# A helical minibinder against a bacterial TIR domain

The target was a toll/interleukin-1 receptor (TIR) domain-containing protein from *Candidatus* Thiosymbion oneisti.

Target sequence: MNVFISYSPEDSEWANTLAERLRSAGFGVWDPETELYPGDNFALKIAEALENADAMVALVSPDAMASEWVRREIDFALGASQFSGRLIPVVVRPTEGFPWILRKLKPISPEGGPSAAADSVVQALQRAA

Starting binder, 63 residues: NESKKELVEEAKAARLEFSSDIWKFFEAVEKSGLVSEEELELLNKLRKNLHRGFEEFIERLRQ

Co-folded model of the target and the binder:
């Protein structure tokens, strides 16, 4: 199962913890920070990564909700059928007014920190498998 | 066919670029306070239909 992690660079510490835990659990992880290089066609590479992914973990923060790339990535996952039941929002910082459709997906709380969130994400993806 | 490969790549990139406009439209509708949850569900169905259209077009080009 290949997991796309959608996040703003400001949230990279959470993303790294989640990616490490997901990989340890046997998931493939596509992380834009490690997969994209200067000179790449970002739109094409991200689109292909999203087509090949089976699940998305979306880190929700004020920075993420303002990011054009994160917005594109999440909208893609909301619209693409392969992500049905496999789009997991994780709130990493208090975020006012993020979209209603994401709030319906029972976002994971930041309360326990990145390690607790990682455990919840692994459990959710294992149940969806 | 090289021409179809380029078109497939353009369509994939366009789908992702178009997702930004979809997001902005849905955000504006939601923040307006003028629509119900049932109407937001109809908009989400539209999102899925638009993405399905891109998927079908791209799949046809690959054949």
């Amino acid at each position: 199962m290949n997991v796309f992690i959608s996040y703003s660079p400001e949230d990279s510490e959470w993303a790294n913890t989640l990616a490490e835990r997901l990989r340890s659990a046997g998931f493939g992880v596509w992380d834009p920070e490690t997969e994209l290089y200067p000179g790449d066609n970002f739109a094409l590479k991200i689109a292909e990564a999203l087509e090949n992914a089976d699940a998305m973990v979306a880190l929700v923060s004020p920075d993420a909700m303002a990011s054009e790339w994160v917005r594109r990535e999440i909208d893609f996952a909301l619209g693409a059928s392969q992500f049905s039941g496999r789009l997991i929002p994780v709130v990493v910082r208090p975020t006012e007014g993020f979209p209603w459709i994401l709030r319906k997906l029972k976002p994971i709380s930041p309360e326990g920190g990145p390690s607790a969130a990682a455990d919840s994400v692994v459990q959710a993806l294992q149940r969806a498998a | 066919n090289e021409s179809k490969k380029e078109l497939v790549e353009e369509a994939k990139a366009a789908r992702l670029e178009f997702s930004s406009d979809i997001w902005k439209f849905f955000e504006a509708v939601e923040k307006s306070g003028l629509v119900s949850e049932e109407e937001l569900e109809l908009l989400n169905k539209l999102r899925k239909n638009l993405h399905r259209g891109f998927e079908e077009f791209i799949e046809r080009l690959r054949q």

The binder's two helices lay across a mostly helical site, running from target A43–E51 past R71–G79 to W100–K104. All structures and binding outcomes were computed, and none was checked by experiment.

## The central site and its flanks

The first mutant changed binder E to T at position 27 and H to S at 51. E27 had formed a salt bridge with target R71, while H51 hydrogen-bonded to target D75 and touched F76 and G79. Predicted binding got worse. T27 had no steady partner and S51 reached only target G79, suggesting both were too short.

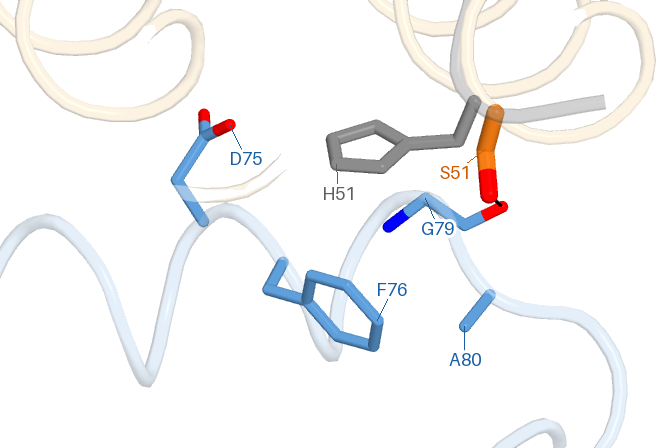
H to S at binder position 51 near target D75, F76 and G79, with the old side chain gray, the new one orange and target residues blue. Throughout, dashed lines are the polar contacts of just the one model drawn; the description keeps to bonds found in a majority of the models.

Next came K to L at position 12, S to V at 19 and H to N at 51. Binder K12 had paired with target E48 and E51, while S19 and H51 hydrogen-bonded to target D75. The predicted effect was much weaker binding. All these polar interactions disappeared, plausibly leaving the acidic groups poorly compensated.

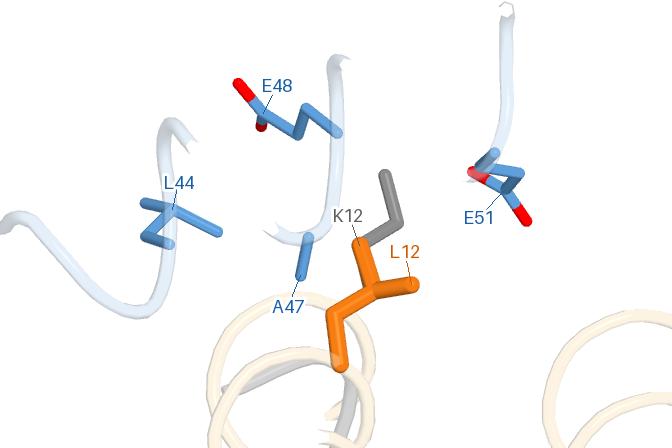
K to L at binder position 12 near target L44, E48 and E51.

A to S at position 13, E to D at 17 and K to H at 48 altered contacts with target A43, R72 and G79, respectively. The binder was predicted to bind less well. H48 gained backbone hydrogen bonds and D17 kept its salt bridge, but D17 left target A43 and S13 only grazed it, perhaps weakening a nonpolar patch.

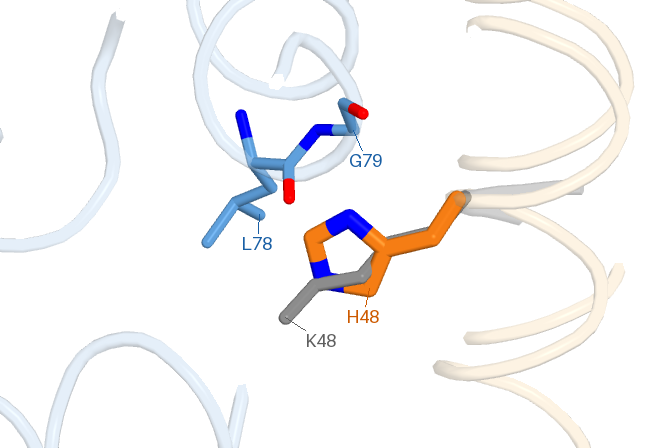
K to H at binder position 48 near target L78 and G79.

A to V at position 13 was paired with S to G at 20. Binder A13 had touched target A43, and S20 had hydrogen-bonded to target E68. This mutant was expected to bind more avidly and became the best design so far. V13 covered both target A43 and L44, which may have outweighed lost hydrogen bonds to E68 and D75.

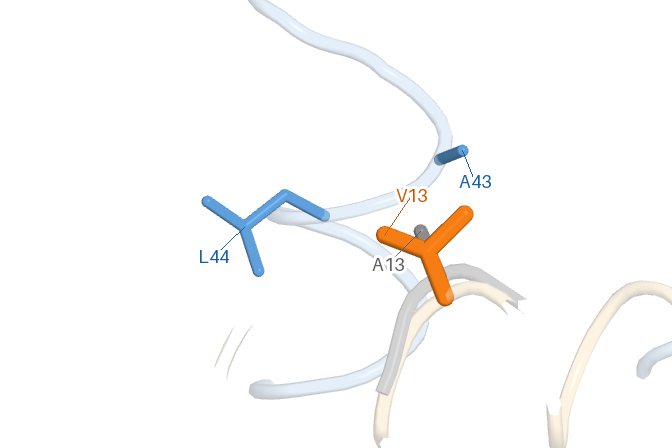
A to V at binder position 13 near target A43 and L44.

## The ends and middle of the interface

E to F at position 9, V to F at 13 and E to F at 37 replaced residues touching target L44, A43 and W100. The modelled result was far weaker binding, with no reliable docking arrangement. The bulky rings may not have fitted.

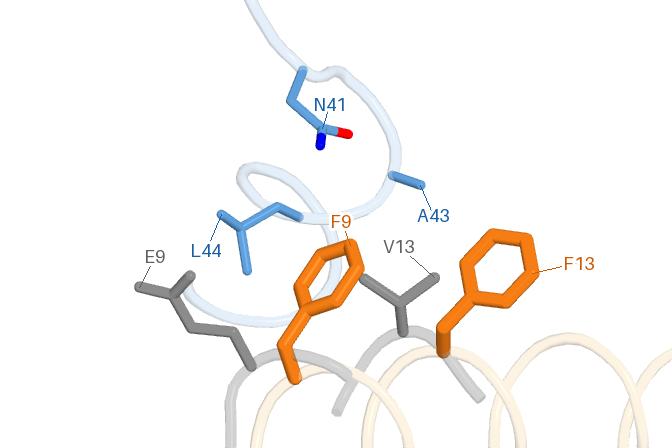
V to F at binder position 13 and E to F at 9 near target A43 and L44.

The next mutant carried R to Y at position 15, E to K at 37 and R to D at 47. The original residues had met target F76, W100 and D75, respectively. Predicted binding got much worse, and the binder could not be placed confidently. D47 would set a negative charge beside target D75, replacing a salt bridge with possible repulsion.

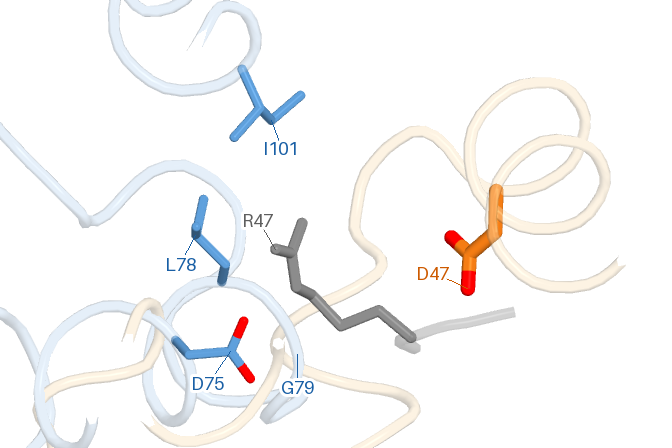
R to D at binder position 47, overlaid on the earlier pose, near target D75, L78 and G79.

G to P at position 20, W to M at 23 and E to Q at 55 followed. Binder W23 had spanned target M65, R71, I74, D75 and P99, whereas the others made only glancing contact. The expected effect was much weaker binding. M23 retained only target R71 and D75, giving up nonpolar packing, and proline may have strained the helix.

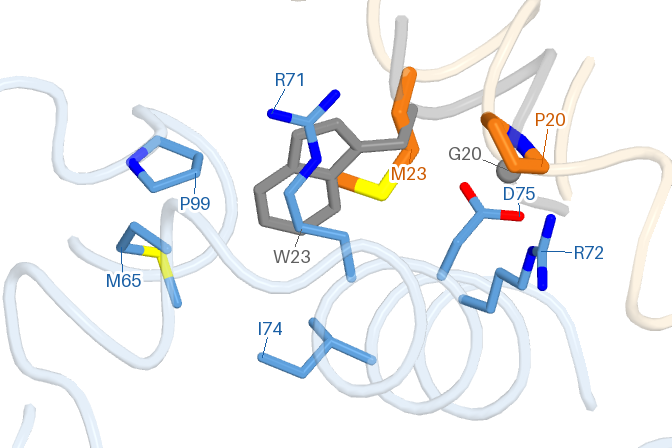
W to M at binder position 23 and G to P at 20 near target M65, R71, R72, I74 and P99.

V to A at position 13 and E to D at 41 shortened residues contacting target A43/L44 and W100/K104. These were predicted to make the binder bind far less well. A13 lost target L44, and D41 scarcely reached either partner, so reach probably mattered.

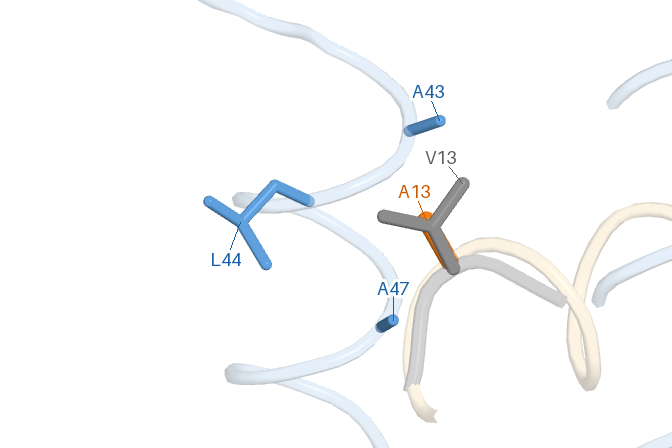
V to A at binder position 13 near target A43 and L44.

E to Q at position 9 accompanied L to P at 40 and E to P at 41. Binder E9 had touched target L44 near the like-charged E48, while L40 and E41 lay against target W100. This mutant was expected to bind less avidly. Q9 kept its contact, but neither proline engaged the target, and they probably distorted the second helix.

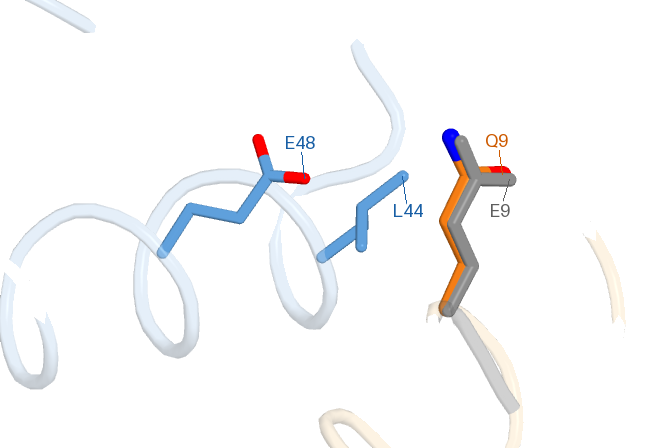
E to Q at binder position 9 near target L44 and E48.

L to R at position 16, E to A at 41 and R to G at 62 came next. Binder L16 had nestled among target A43, I46, A47 and R72, while E41 and R62 paired with target K104 and E51. The modelled result was much weaker binding. Those salt bridges vanished, and R16 put positive charge beside target R72, a probable mismatch in mostly nonpolar surroundings.

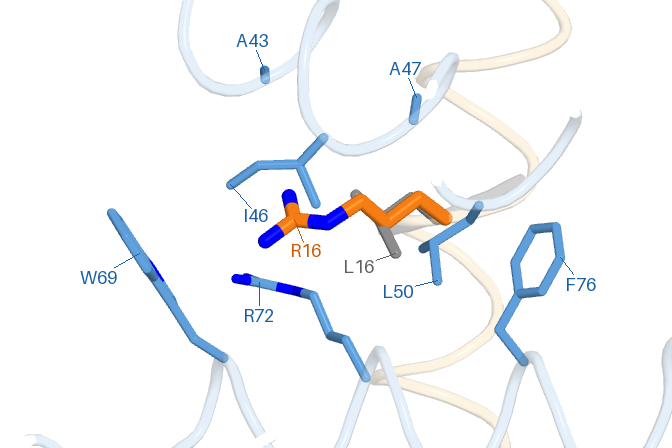
L to R at binder position 16 near target A43, I46, A47 and R72.

E to Q at position 9, beside target L44, returned with E to D at 30, which had contacted target W100 and R103. Predicted binding stayed about where it was, and neither substitution was retained. D30 lost the salt bridge to target R103 but kept a hydrogen bond to the W100 backbone. That bridge was perhaps dispensable, or offset by removing the charge at 9.

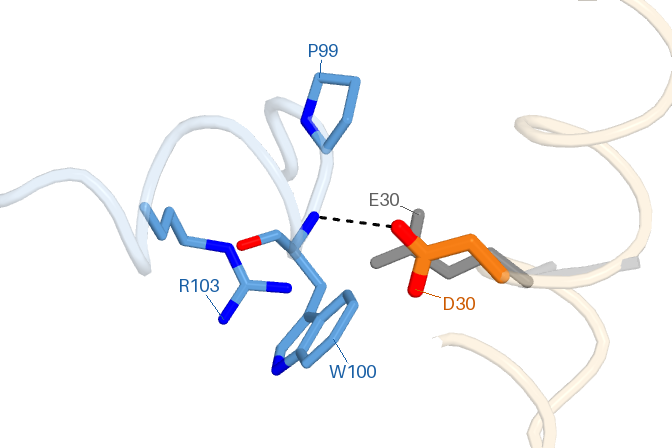
E to D at binder position 30 near target W100 and R103.

V to F at position 13 and R to Q at 15 altered contacts with target A43/L44 and F76. The predicted effect was weaker binding. Q15 still touched target F76, but the larger F13 lost L44, suggesting that shape mattered more than bulk.

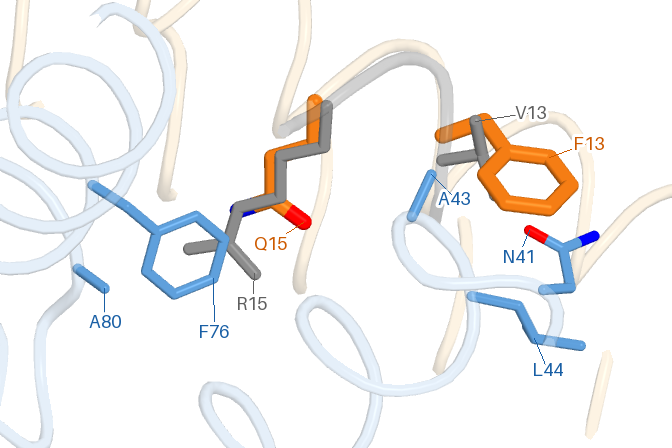
V to F at binder position 13 and R to Q at 15 near target A43, L44 and F76.

## Around target E51 and D75

K to L at position 12, L to E at 34 and R to Y at 47 were combined. Binder K12 had paired with target E48 and E51, R47 had paired with target D75, and L34 had no steady contact. The binder was predicted to bind far less well. Those salt bridges were lost, and a hydrogen bond from Y47 to the target D75 backbone apparently could not compensate.

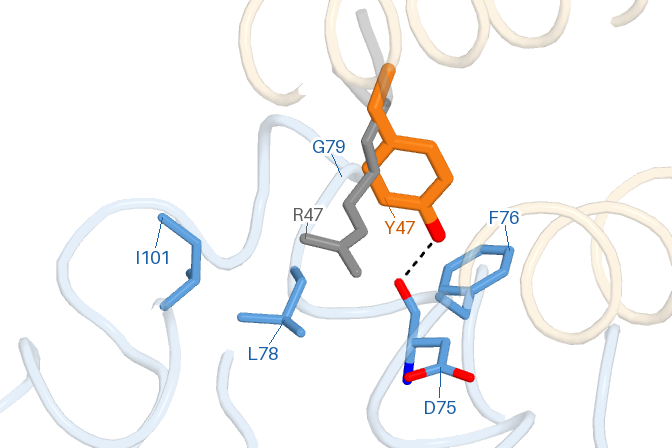
R to Y at binder position 47 near target D75, L78 and G79.

I to V at position 22, E to D at 39 and R to E at 62 followed. Binder I22 had touched target D75, E39 had no steady partner, and R62 had paired with target E51. This mutant was expected to bind more avidly and became the best design so far. V22 kept its contact, while E62 disengaged and K12 lost its salt bridges. Binder R15 now paired with target E51, and E55 hydrogen-bonded to target S81, but the contacts did not clearly explain the gain.

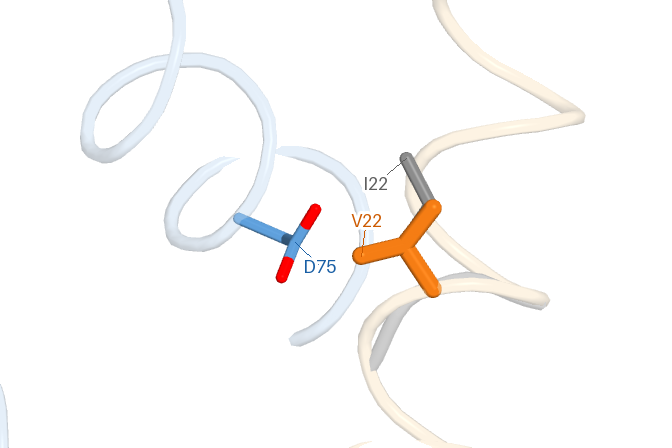
I to V at binder position 22 near target D75.

## Between target E51 and F76

K to L at position 12 and H to S at 51 replaced residues touching target E51 and F76/G79/A80, respectively. The modelled result was far weaker binding, without a dependable docked structure. Weakening the contacts of both helices at once may have been responsible.

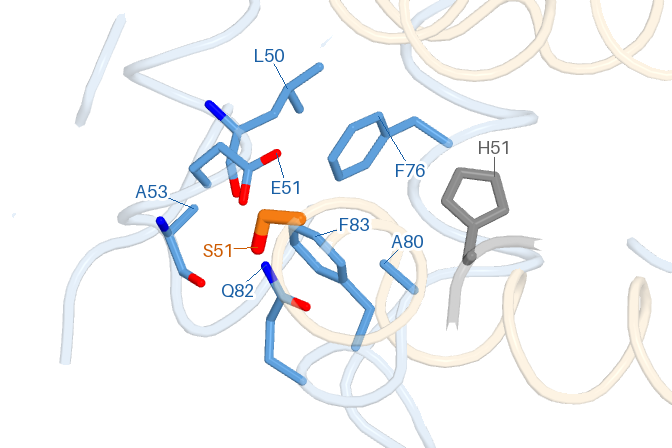
H to S at binder position 51, overlaid on the earlier pose, near target F76 and A80.

R to H at position 15, E to T at 27 and H to S at 51 altered residues engaging target E51, R71 and F76, respectively. Predicted binding got worse. H15 and T27 formed no salt bridges, S51 met only target G79, and binder E55 released target S81. Renewed salt bridges from binder K12 apparently fell short.

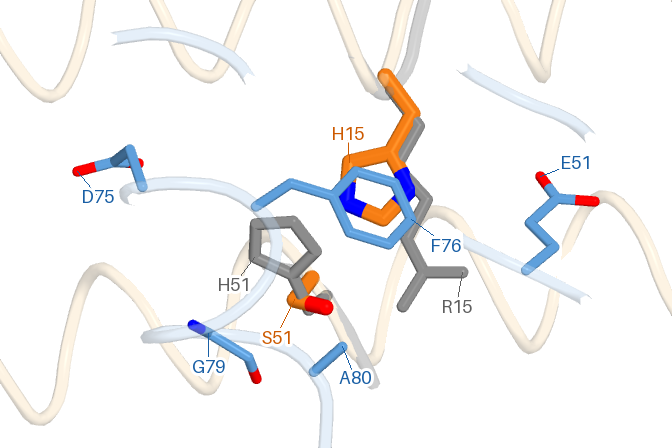
H to S at binder position 51 and R to H at 15 near target E51, F76 and G79.

R to F at position 15 and H to S at 51, both beside target F76, came with R to K at 52, which lacked steady contact. The computed effect was weaker binding. F15 touched target F76 but could not pair with E51, and S51 again seemed too small to reach F76.

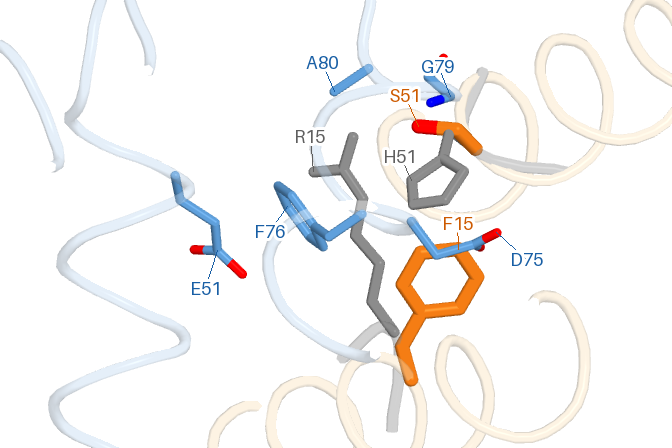
H to S at binder position 51 and R to F at 15 near target E51, F76 and G79.

R to Y at position 15, E to R at 41 and I to Y at 58 came next. Binder R15 and E41 had paired with target E51 and K104, and I58 had brushed target E51. The binder was predicted to bind far less well. Y15 and R41 kept their aromatic neighbours but lost their salt bridges, suggesting that packing alone was insufficient.

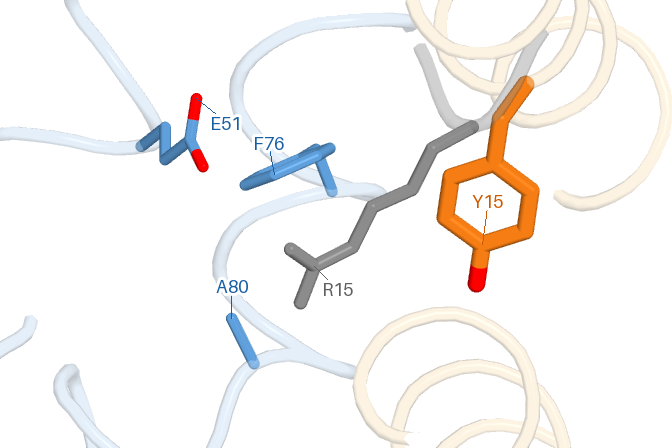
R to Y at binder position 15 near target E51 and F76.

K to L at position 12, against target E51, was paired with L to R at 46, which had no steady contact. This mutant was expected to bind much less avidly. L12 still touched target E51, while binder W23, K48 and H51 each lost packing contact. Leucine may suit this acidic edge poorly, or R46 may have disturbed the binder's fold.

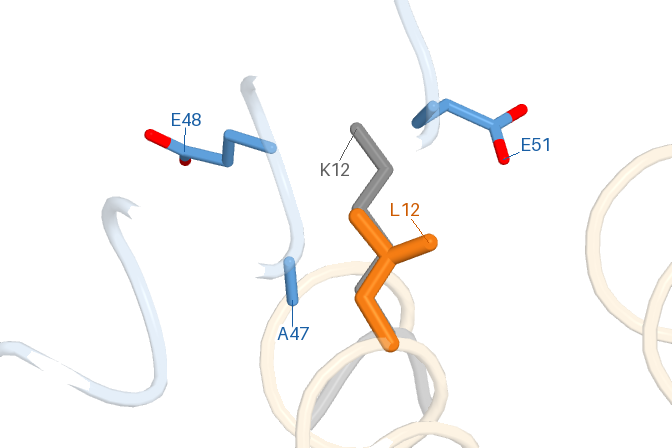
K to L at binder position 12 near target E48 and E51.

## The final design

The best design overall carried A to V at position 13, S to G at 20, I to V at 22, E to D at 39 and R to E at 62. Its interface was modelled confidently, and its predicted binding was far better than the starting design's.

Final sequence: NESKKELVEEAKVARLEFSGDVWKFFEAVEKSGLVSEEDLELLNKLRKNLHRGFEEFIERLEQ

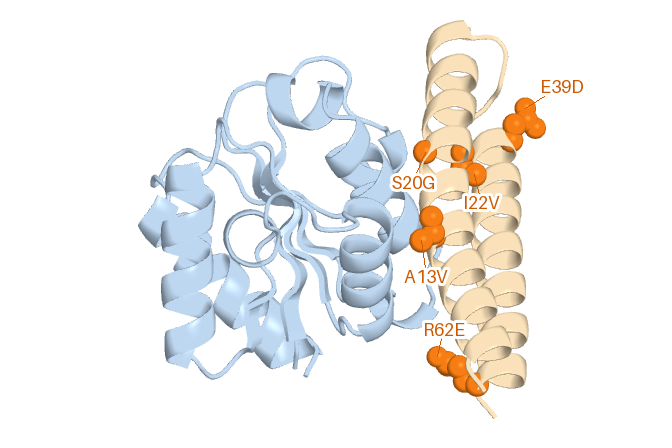
The final complex, with the target pale blue, the binder pale orange and side chains differing from the start shown as orange spheres.

## What the target wants from a binder

Because substitutions always came in groups, individual preferences remained inferences. The predictions favored a nonpolar framework: a compact valine at binder position 13 against target A43 and L44, leucine at 16 against I46 and A47, tryptophan at 23 across M65, I74 and P99, and leucine at 40 on W100. Histidine at 51 supplied a polar ring that reached target F76.

Around these, the predictions favored long, complementary charges: lysine at 12 and arginine at 15 near target E51, arginine at 47 facing D75, and glutamates at 27 and 41 facing R71 and K104. Salt bridges from binder positions 30 and 62 appeared dispensable.

The features to avoid, by the same predictions, were prolines within the helices, phenylalanine at 13, leucine at 12, shorter side chains at 23, 41 or 51, and like charges facing target R72, D75 or K104.